# Tuning a minibinder against CysO

The target is CysO, a bacterial sulfur carrier protein, and the starting design is a minibinder of 91 residues.

Target sequence: MNVTVSIPTILRPHTGGQKRVSASGDTLGAVISDLEANYSGISERLVDNGKLHRFVNIYVNDEDVRFSGGLDTEIADGDSVTILPAVAGG

Starting binder: GDFDIDLSEAPEEEKRFFRENFGIDLNNIRFRMENGNLIVYRDGKIYIVDASKVKERVDPDGNTVYLFEIVDDDDEDDPEEWALIVDPDSQ

Predicted complex (target, then binder):
């Protein structure tokens, strides 16, 4: 499955400044592994001990992946993946 | 709901994560929500995000998640995207 991944401004040093990159995988976890193969160091900004960092939100087609299984979220061809820093307050 | 969140008061784990992984110093960031408009204080600058440009979601834990962009006058083509998670009991 081929997807477009939107890279937040704060992570763009890891993609050479690219706002959108292509990646492939059948699950979100596989997509992140594919990103790491092309952009060394990006996975450790997103994943900790087999789970998404709690300070990172990821949306697939506008749905928070925590509703669909996190890294196990199934990816369809042409899906849009959005990565955001997520800061907690209150 | 209206709020005033000064991230200089954030837990050290959160401050360390943003510093080490994103290069961001949370000690210089504050968020205020006033009548639906989000005011962002960052590194001595003030950014106003109009209510129509703030998206709201609810996460699986029931928190409100505000999605927004801050746009620097010097770099309007490269907005900085954020999620702000607010405990519903704080609203």
């Amino acid at each position: 499955m081929n997807v477009t991944v939107s890279i937040p401004t704060i992570l763009r040093p890891h993609t050479g400044g690219q706002k959108r990159v292509s990646a492939s995988g059948d699950t979100l976890g596989a997509v992140i592994s594919d990103l790491e193969a092309n952009y060394s160091g990006i996975s450790e900004r997103l994943v900790d001990n087999g789970k998404l960092h709690r300070f990172v939100n990821i949306y697939v087609n506008d749905e928070d992946v925590r509703f669909s299984g996190g890294l196990d979220t199934e990816i369809a061809d042409g899906d849009s993946v959005t990565i955001l820093p997520a800061v907690a307050g209150g | 709901g209206d709020f005033d969140i000064d991230l200089s008061e954030a837990p050290e784990e959160e401050k360390r994560f943003f510093r080490e992984n994103f290069g961001i110093d949370l000690n210089n960031i504050r968020f205020r929500m006033e009548n639906g408009n989000l005011i962002v204080y960052r590194d001595g600058k003030i950014y106003i995000v109009d209510a129509s440009k703030v998206k709201e979601r609810v996460d699986p834990d029931g928190n409100t998640v505000y999605l927004f962009e801050i746009v620097d006058d010097d770099d309007e083509d490269d907005p900085e995207e954020w999620a702000l998670i607010v405990d519903p009991d704080s609203q």

All structures and effects on binding here are computed, and none has been tested in the laboratory.

The binder's last strand pairs with the C-terminal tail of CysO, with backbone hydrogen bonds from binder A83 and I85 to target P85, V87 and G89. Several hydrophobic binder side chains gather around target V87. The binder's first helix lays F17, F18 and F22 across a patch that includes target I10, L11 and F55, while binder D78 and E81 make polar contacts with target T9 and R12.

Each round mutates the parent, the best design so far, and is judged against it. Mutations are always in the binder, and target residues are marked as such.

## Round 1: E14M and D78Q

Our model suggests that E14M with D78Q has little effect on recognition of the target. In the first helix, E14 rests on target F55 and hydrogen-bonds to the backbone of target A88; methionine trades that bond for nonpolar contact with target V87 and A88. In the loop before the last strand, Q78 keeps a hydrogen bond to target R12 but gives up the salt bridge and the bond to target T9. Gains and losses may cancel, and the parent stays.

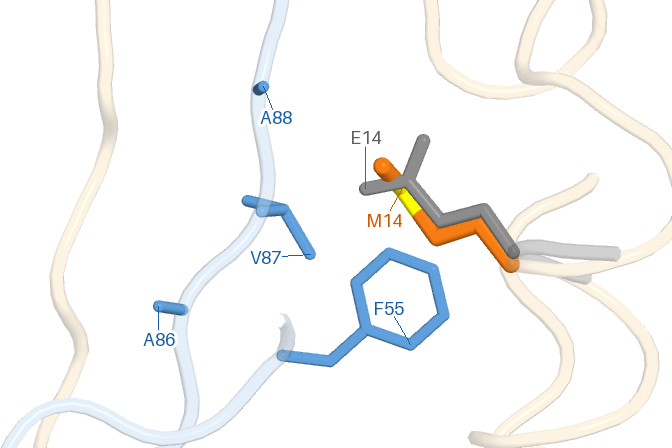
E14M beside target F55, V87 and A88, with the old side chain gray, the new one orange and target residues blue. In every panel, a dashed line is a polar contact in that particular model; some don't hold up in repeat predictions, and the text doesn't count them.

## Round 2: W82R and V86L

The predicted interaction between the target and the W82R/V86L variant suffers greatly. Both sites lie in the last strand. W82 covers target P85 and V87, whereas arginine only grazes target L84, and nearby bonds to target T9 and R12 disappear. Position 86 brushes target G89 either way, so the likelier cause is replacing a broad ring with a charged chain at a nonpolar surface. Neither mutation is kept.

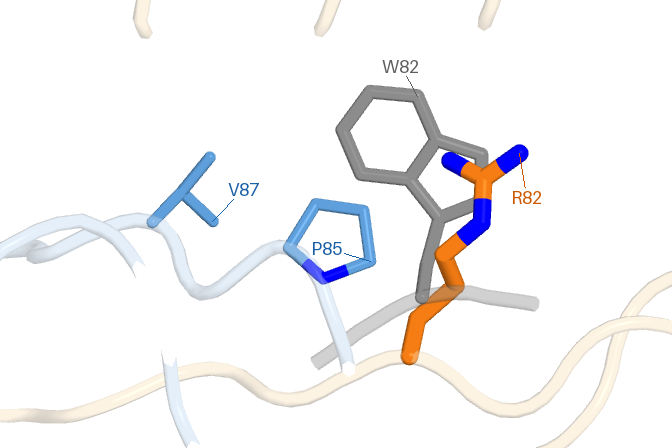
W82R with target P85 and V87.

## Round 3: L7M and V58T

With L7M and V58T, the modeled association seems to hold. Methionine at loop position 7 leans on target V87 as leucine does, and strand position 58 remains at the fringe of target F67. Binder D78 and E81 lose their hydrogen bonds to target T9, which suggests that these bonds are not essential. The parent is unchanged.

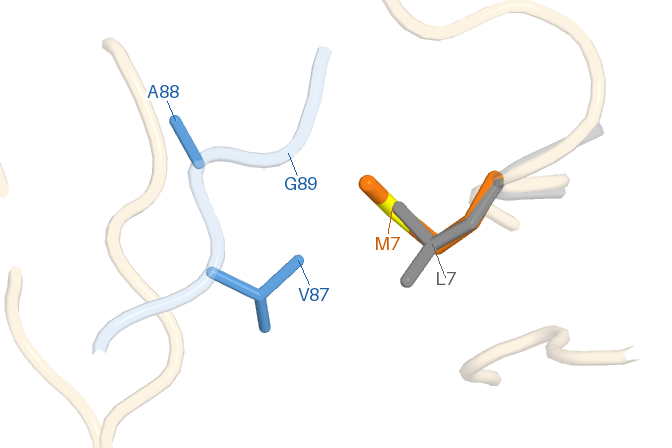
L7M near target V87, A88 and G89.

## Round 4: E81N and A83I

Our model suggests that E81N with A83I, both in the last strand, severely hinders recognition. The shorter, neutral N81 still touches target L84 but loses its links to target T9 and R12. I83 keeps the backbone pairing and adds contact with target N57 and Y59, yet binder D78 and P79 let go of target T9. Lost polar contacts, crowding at position 83 or both could be responsible, and the pair is dropped.

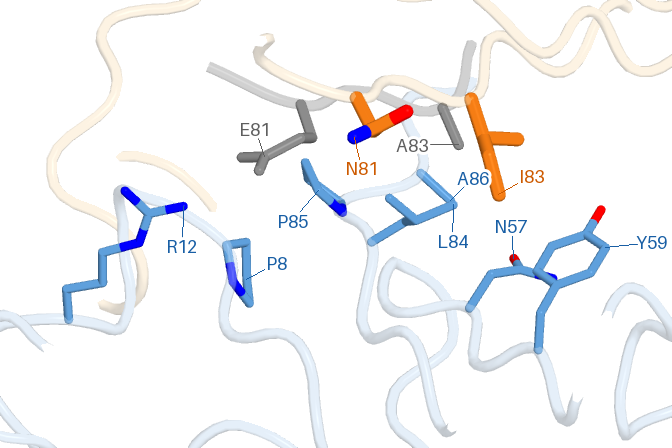
A83I and E81N among target R12, N57, Y59 and L84.

## Round 5: I5N and D78Y

The computed interaction between the target and the I5N/D78Y variant is essentially unaffected. N5, in the first strand, meets target G89 just as isoleucine does. Y78 gives up the hydrogen bond to target T9 and the salt bridge with target R12, so a negative charge appears dispensable here. The starting design remains the parent.

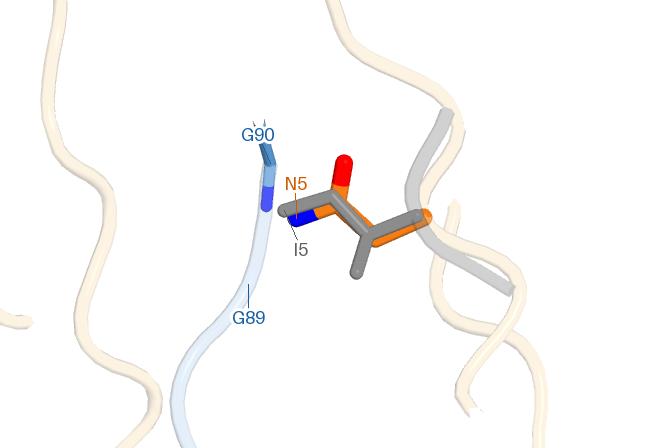
I5N beside target G89 and G90.

## Round 6: I85T and S90L

With I85T and S90L, the predicted association improves. Threonine, branched like isoleucine and well suited to a strand, preserves the backbone bonds to target V87 and G89 and the contact with target A88. In the binder's terminal loop, S90 touches target G90, whereas leucine lies against target A88 and G89. Extra nonpolar cover for the tail is a plausible reason, though neither mutation is tested alone. Both enter the new parent.

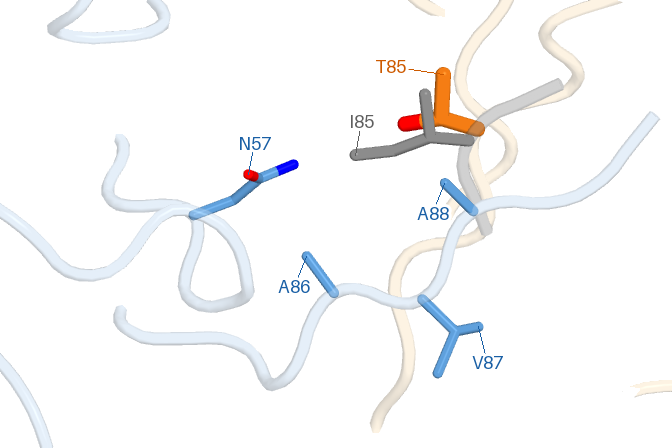
I85T with target N57, A86, V87 and A88.

## Round 7: D78Q and A83W

Our model suggests that D78Q with A83W greatly impairs recognition. Q78 again keeps only a hydrogen bond to target R12. W83 reaches target N57, Y59 and D64, but binder F18 loses target A86 and binder L26 loses target V87. Since D78Q is tolerated in round 1, suspicion falls on tryptophan, whose bulk may disturb the seating of the tail even as it adds contacts. The parent stands.

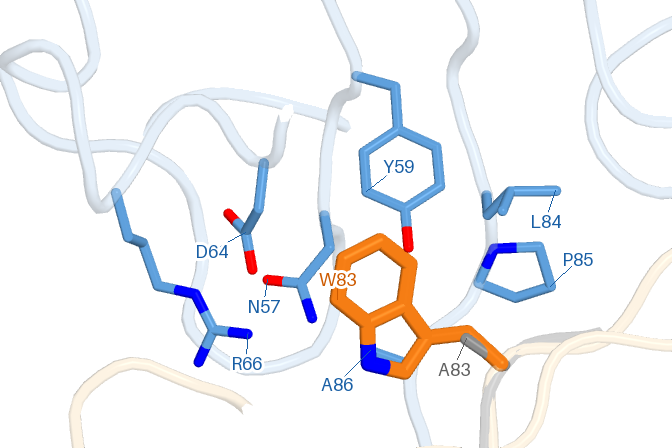
A83W among target N57, Y59, D64, L84 and A86.

## Round 8: F22L and V65I

The interaction between the target and the F22L/V65I variant is predicted to suffer badly. In the first helix, L22 retains target I10 and L11 but no longer reaches target P85. Strand residue 65 stays peripheral, now skimming target D64 and R66 as well as N57 and Y59. Contacts elsewhere with target T9, V87 and A88 also lapse. The aromatic ring may fill its hydrophobic site better than leucine, although V65I could contribute. Both are discarded.

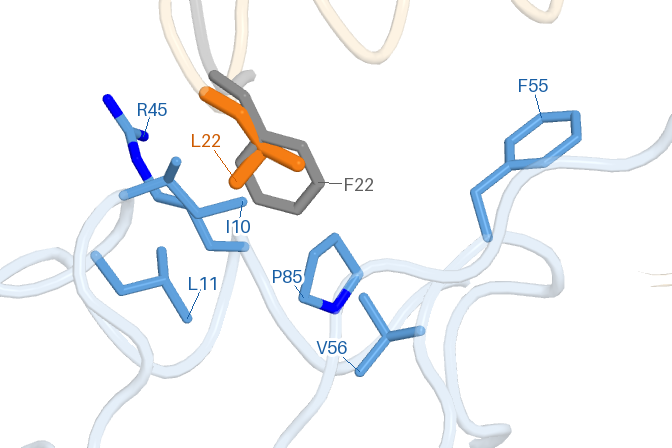
F22L with target I10, L11 and P85.

## Round 9: E14M and D78N

With E14M and D78N, the modeled association seems to strengthen. M14 keeps target F55 and exchanges the hydrogen bond to target A88 for contact with target V87, a natural fit for a flexible nonpolar chain. N78 replaces the aspartate's contacts with a hydrogen bond to target R12. Binder E81, A83 and Q91 pick up target P8, N57 and G90, respectively.

Round 1 is similar but neutral; the shorter amide at 78 or the altered parent may make the difference. Both mutations are carried forward.

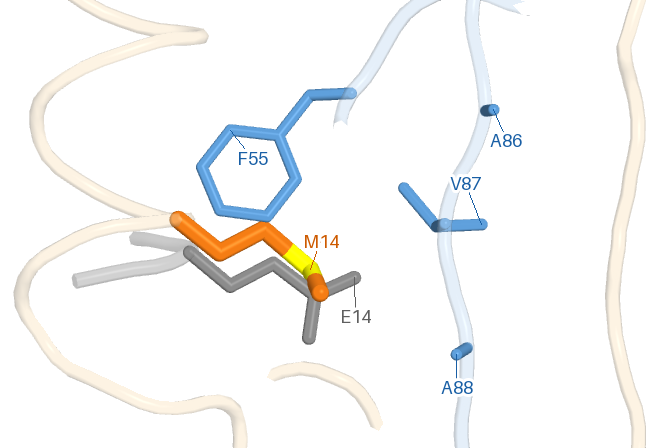
E14M with target F55, A86, V87 and A88.

## Round 10: L67T and P79L

Our model suggests that L67T with P79L leaves recognition about the same. Strand residue T67 still meets target Y59 and L84. Loop residue 79 bonds to target T9 through its backbone, which leucine can also do. New salt bridges from binder K55 and R57 to target D62, alongside a lost contact between binder E80 and target I10, bring no net gain. The parent is retained.

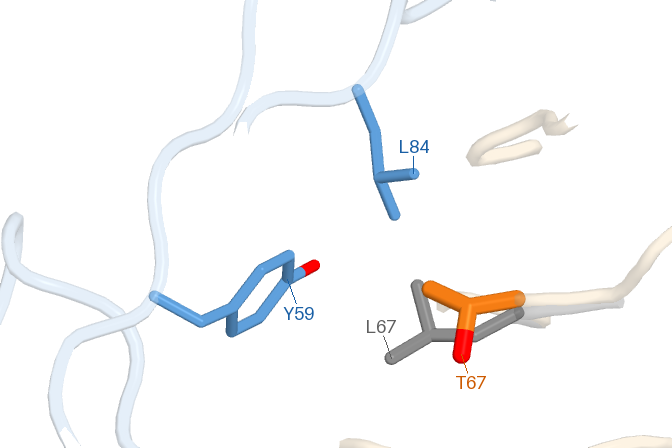
L67T beside target Y59 and L84.

## Round 11: P79Q and E81K

The predicted interaction between the target and the P79Q/E81K variant suffers sharply. Q79 preserves the backbone bond to target T9. K81 keeps target L84 but loses target P8 and the hydrogen bond to the backbone of target T9. As position 79 has just tolerated leucine, lysine is the likelier problem, perhaps because it puts a positive charge near target R12. The variant is set aside.

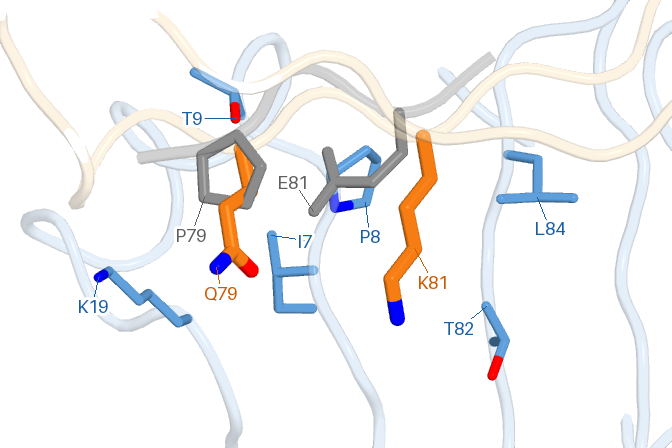
E81K and P79Q near target P8, T9 and L84.

## Round 12: I5R and L7N

With I5R and L7N, the computed association seems to deteriorate. R5 maintains contact with target G89, but N7 has no lasting hold on target V87. Together with the tolerance for methionine in round 3, this suggests that position 7 prefers a nonpolar side chain, though the arginine may also carry a cost. Neither is adopted.

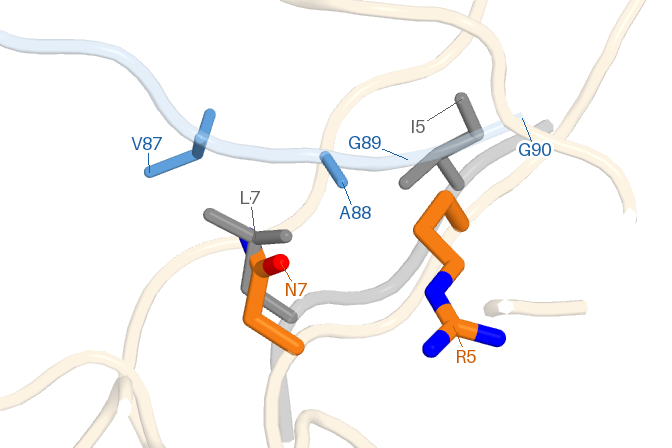
I5R and L7N along target V87 to G90.

## Round 13: I5L and P88S

Our model suggests that I5L with P88S hinders recognition. L5 still touches target G89, while loop residue 88 loses a faint contact with target G90. Binder L90 shifts from target A88 to G90, and binder Q91 disengages. Removing a rigid proline may loosen this end of the binder, but the contacts do not settle the cause. The parent stays.

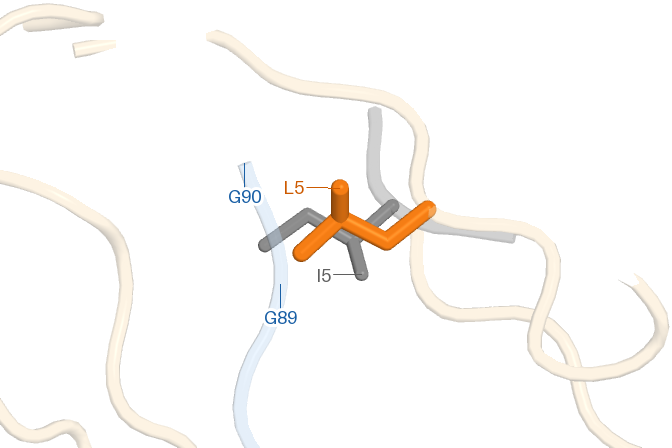
I5L beside target G89 and G90.

## Round 14: F18H and N78H

The interaction between the target and the F18H/N78H variant is expected to suffer. In the first helix, H18 keeps target F55 and V87 and gains a hydrogen bond to the backbone of target A86, but both it and binder W82 lose target P85. H78 forfeits the bond to target R12. Tyrosine at 78 loses that partner without evident harm in round 5, so the polar ring at 18, in a hydrophobic cluster, is the stronger suspect. Both are dropped.

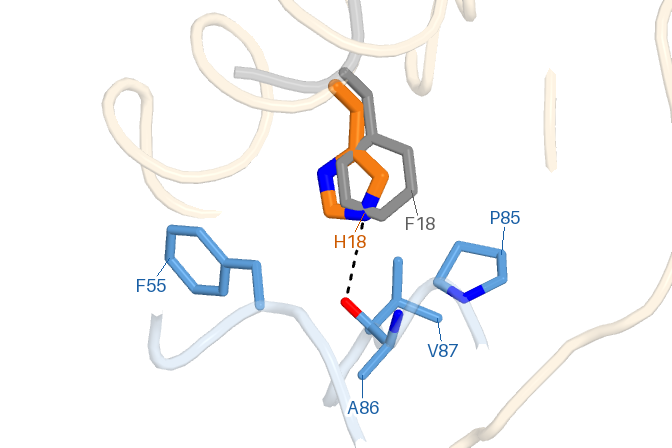
F18H among target F55, P85, A86 and V87.

## Round 15: N21K and E56R

With N21K and E56R, the predicted association improves. In the first helix, N21 simply rests against target R45. The longer, positive lysine keeps that contact, adds a backbone hydrogen bond to it and forms a salt bridge with target E44. Binder F22 also regains target P85. Strand residue 56 has no stable target contact before or after, so lysine offers the clearer explanation, though an indirect effect of E56R is possible. Both join the parent.

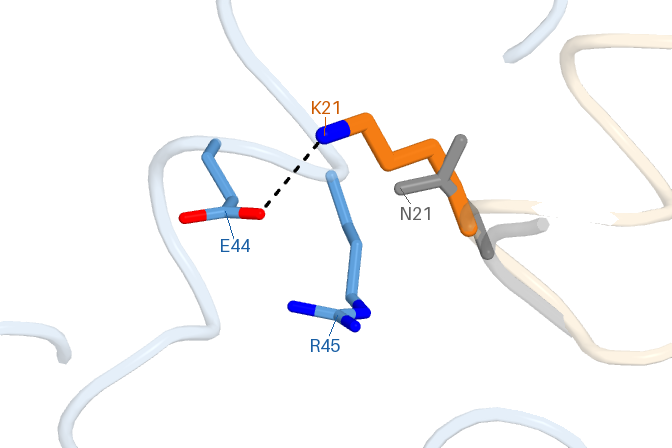
N21K with target E44 and R45.

## Round 16: F31L and L67T

Our model suggests that F31L with L67T makes little difference to recognition. The smaller L31, in the second strand, falls short of target V87, while T67 keeps target Y59 and L84. As in round 10, binder K55 and R57 engage target D62. Either F31 contributes little or the new contacts offset its loss, and the parent is kept.

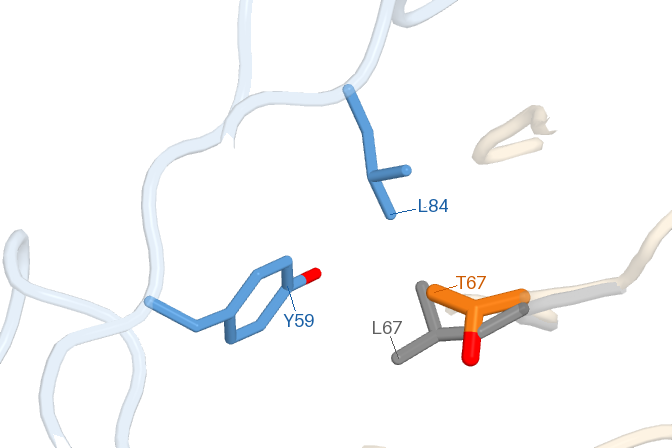
L67T with target Y59 and L84.

## The resulting design

The best design comes from round 15 and carries E14M, N21K, E56R, D78N, I85T and S90L. It is predicted to bind far better than the start, and its interface is modeled with confidence.

Final binder: GDFDIDLSEAPEEMKRFFREKFGIDLNNIRFRMENGNLIVYRDGKIYIVDASKVKRRVDPDGNTVYLFEIVDDDDEDNPEEWALTVDPDLQ

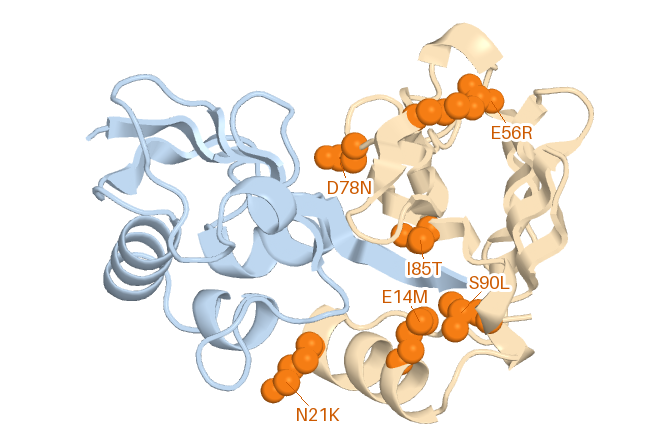
The final complex, with the target pale blue, the binder pale orange and side chains that differ from the start as orange spheres.

## What CysO wants from a binder

The predictions favor a binder strand that pairs with the target's tail through the backbone of positions 83, 85 and 87, surrounded by nonpolar side chains. Because mutations come in pairs, preferences at single positions are inferences. Aromatic F18, F22 and W82 appear to anchor the surface formed by target I10, F55, P85 and V87, helped by leucine or methionine at 7 and methionine at 14. Threonine at 85 with leucine at 90 suits the end of the tail.

At the polar edges, the models favor lysine at 21 facing target E44 and glutamate at 81 near target T9 and R12. Position 78 needs no charge, and position 67 accepts leucine or threonine. The changes to avoid are bulk in place of A83, loss of the large hydrophobic rings at 18, 22 or 82, a small polar residue at 7, and asparagine or lysine at 81; P88 is probably also best left in place.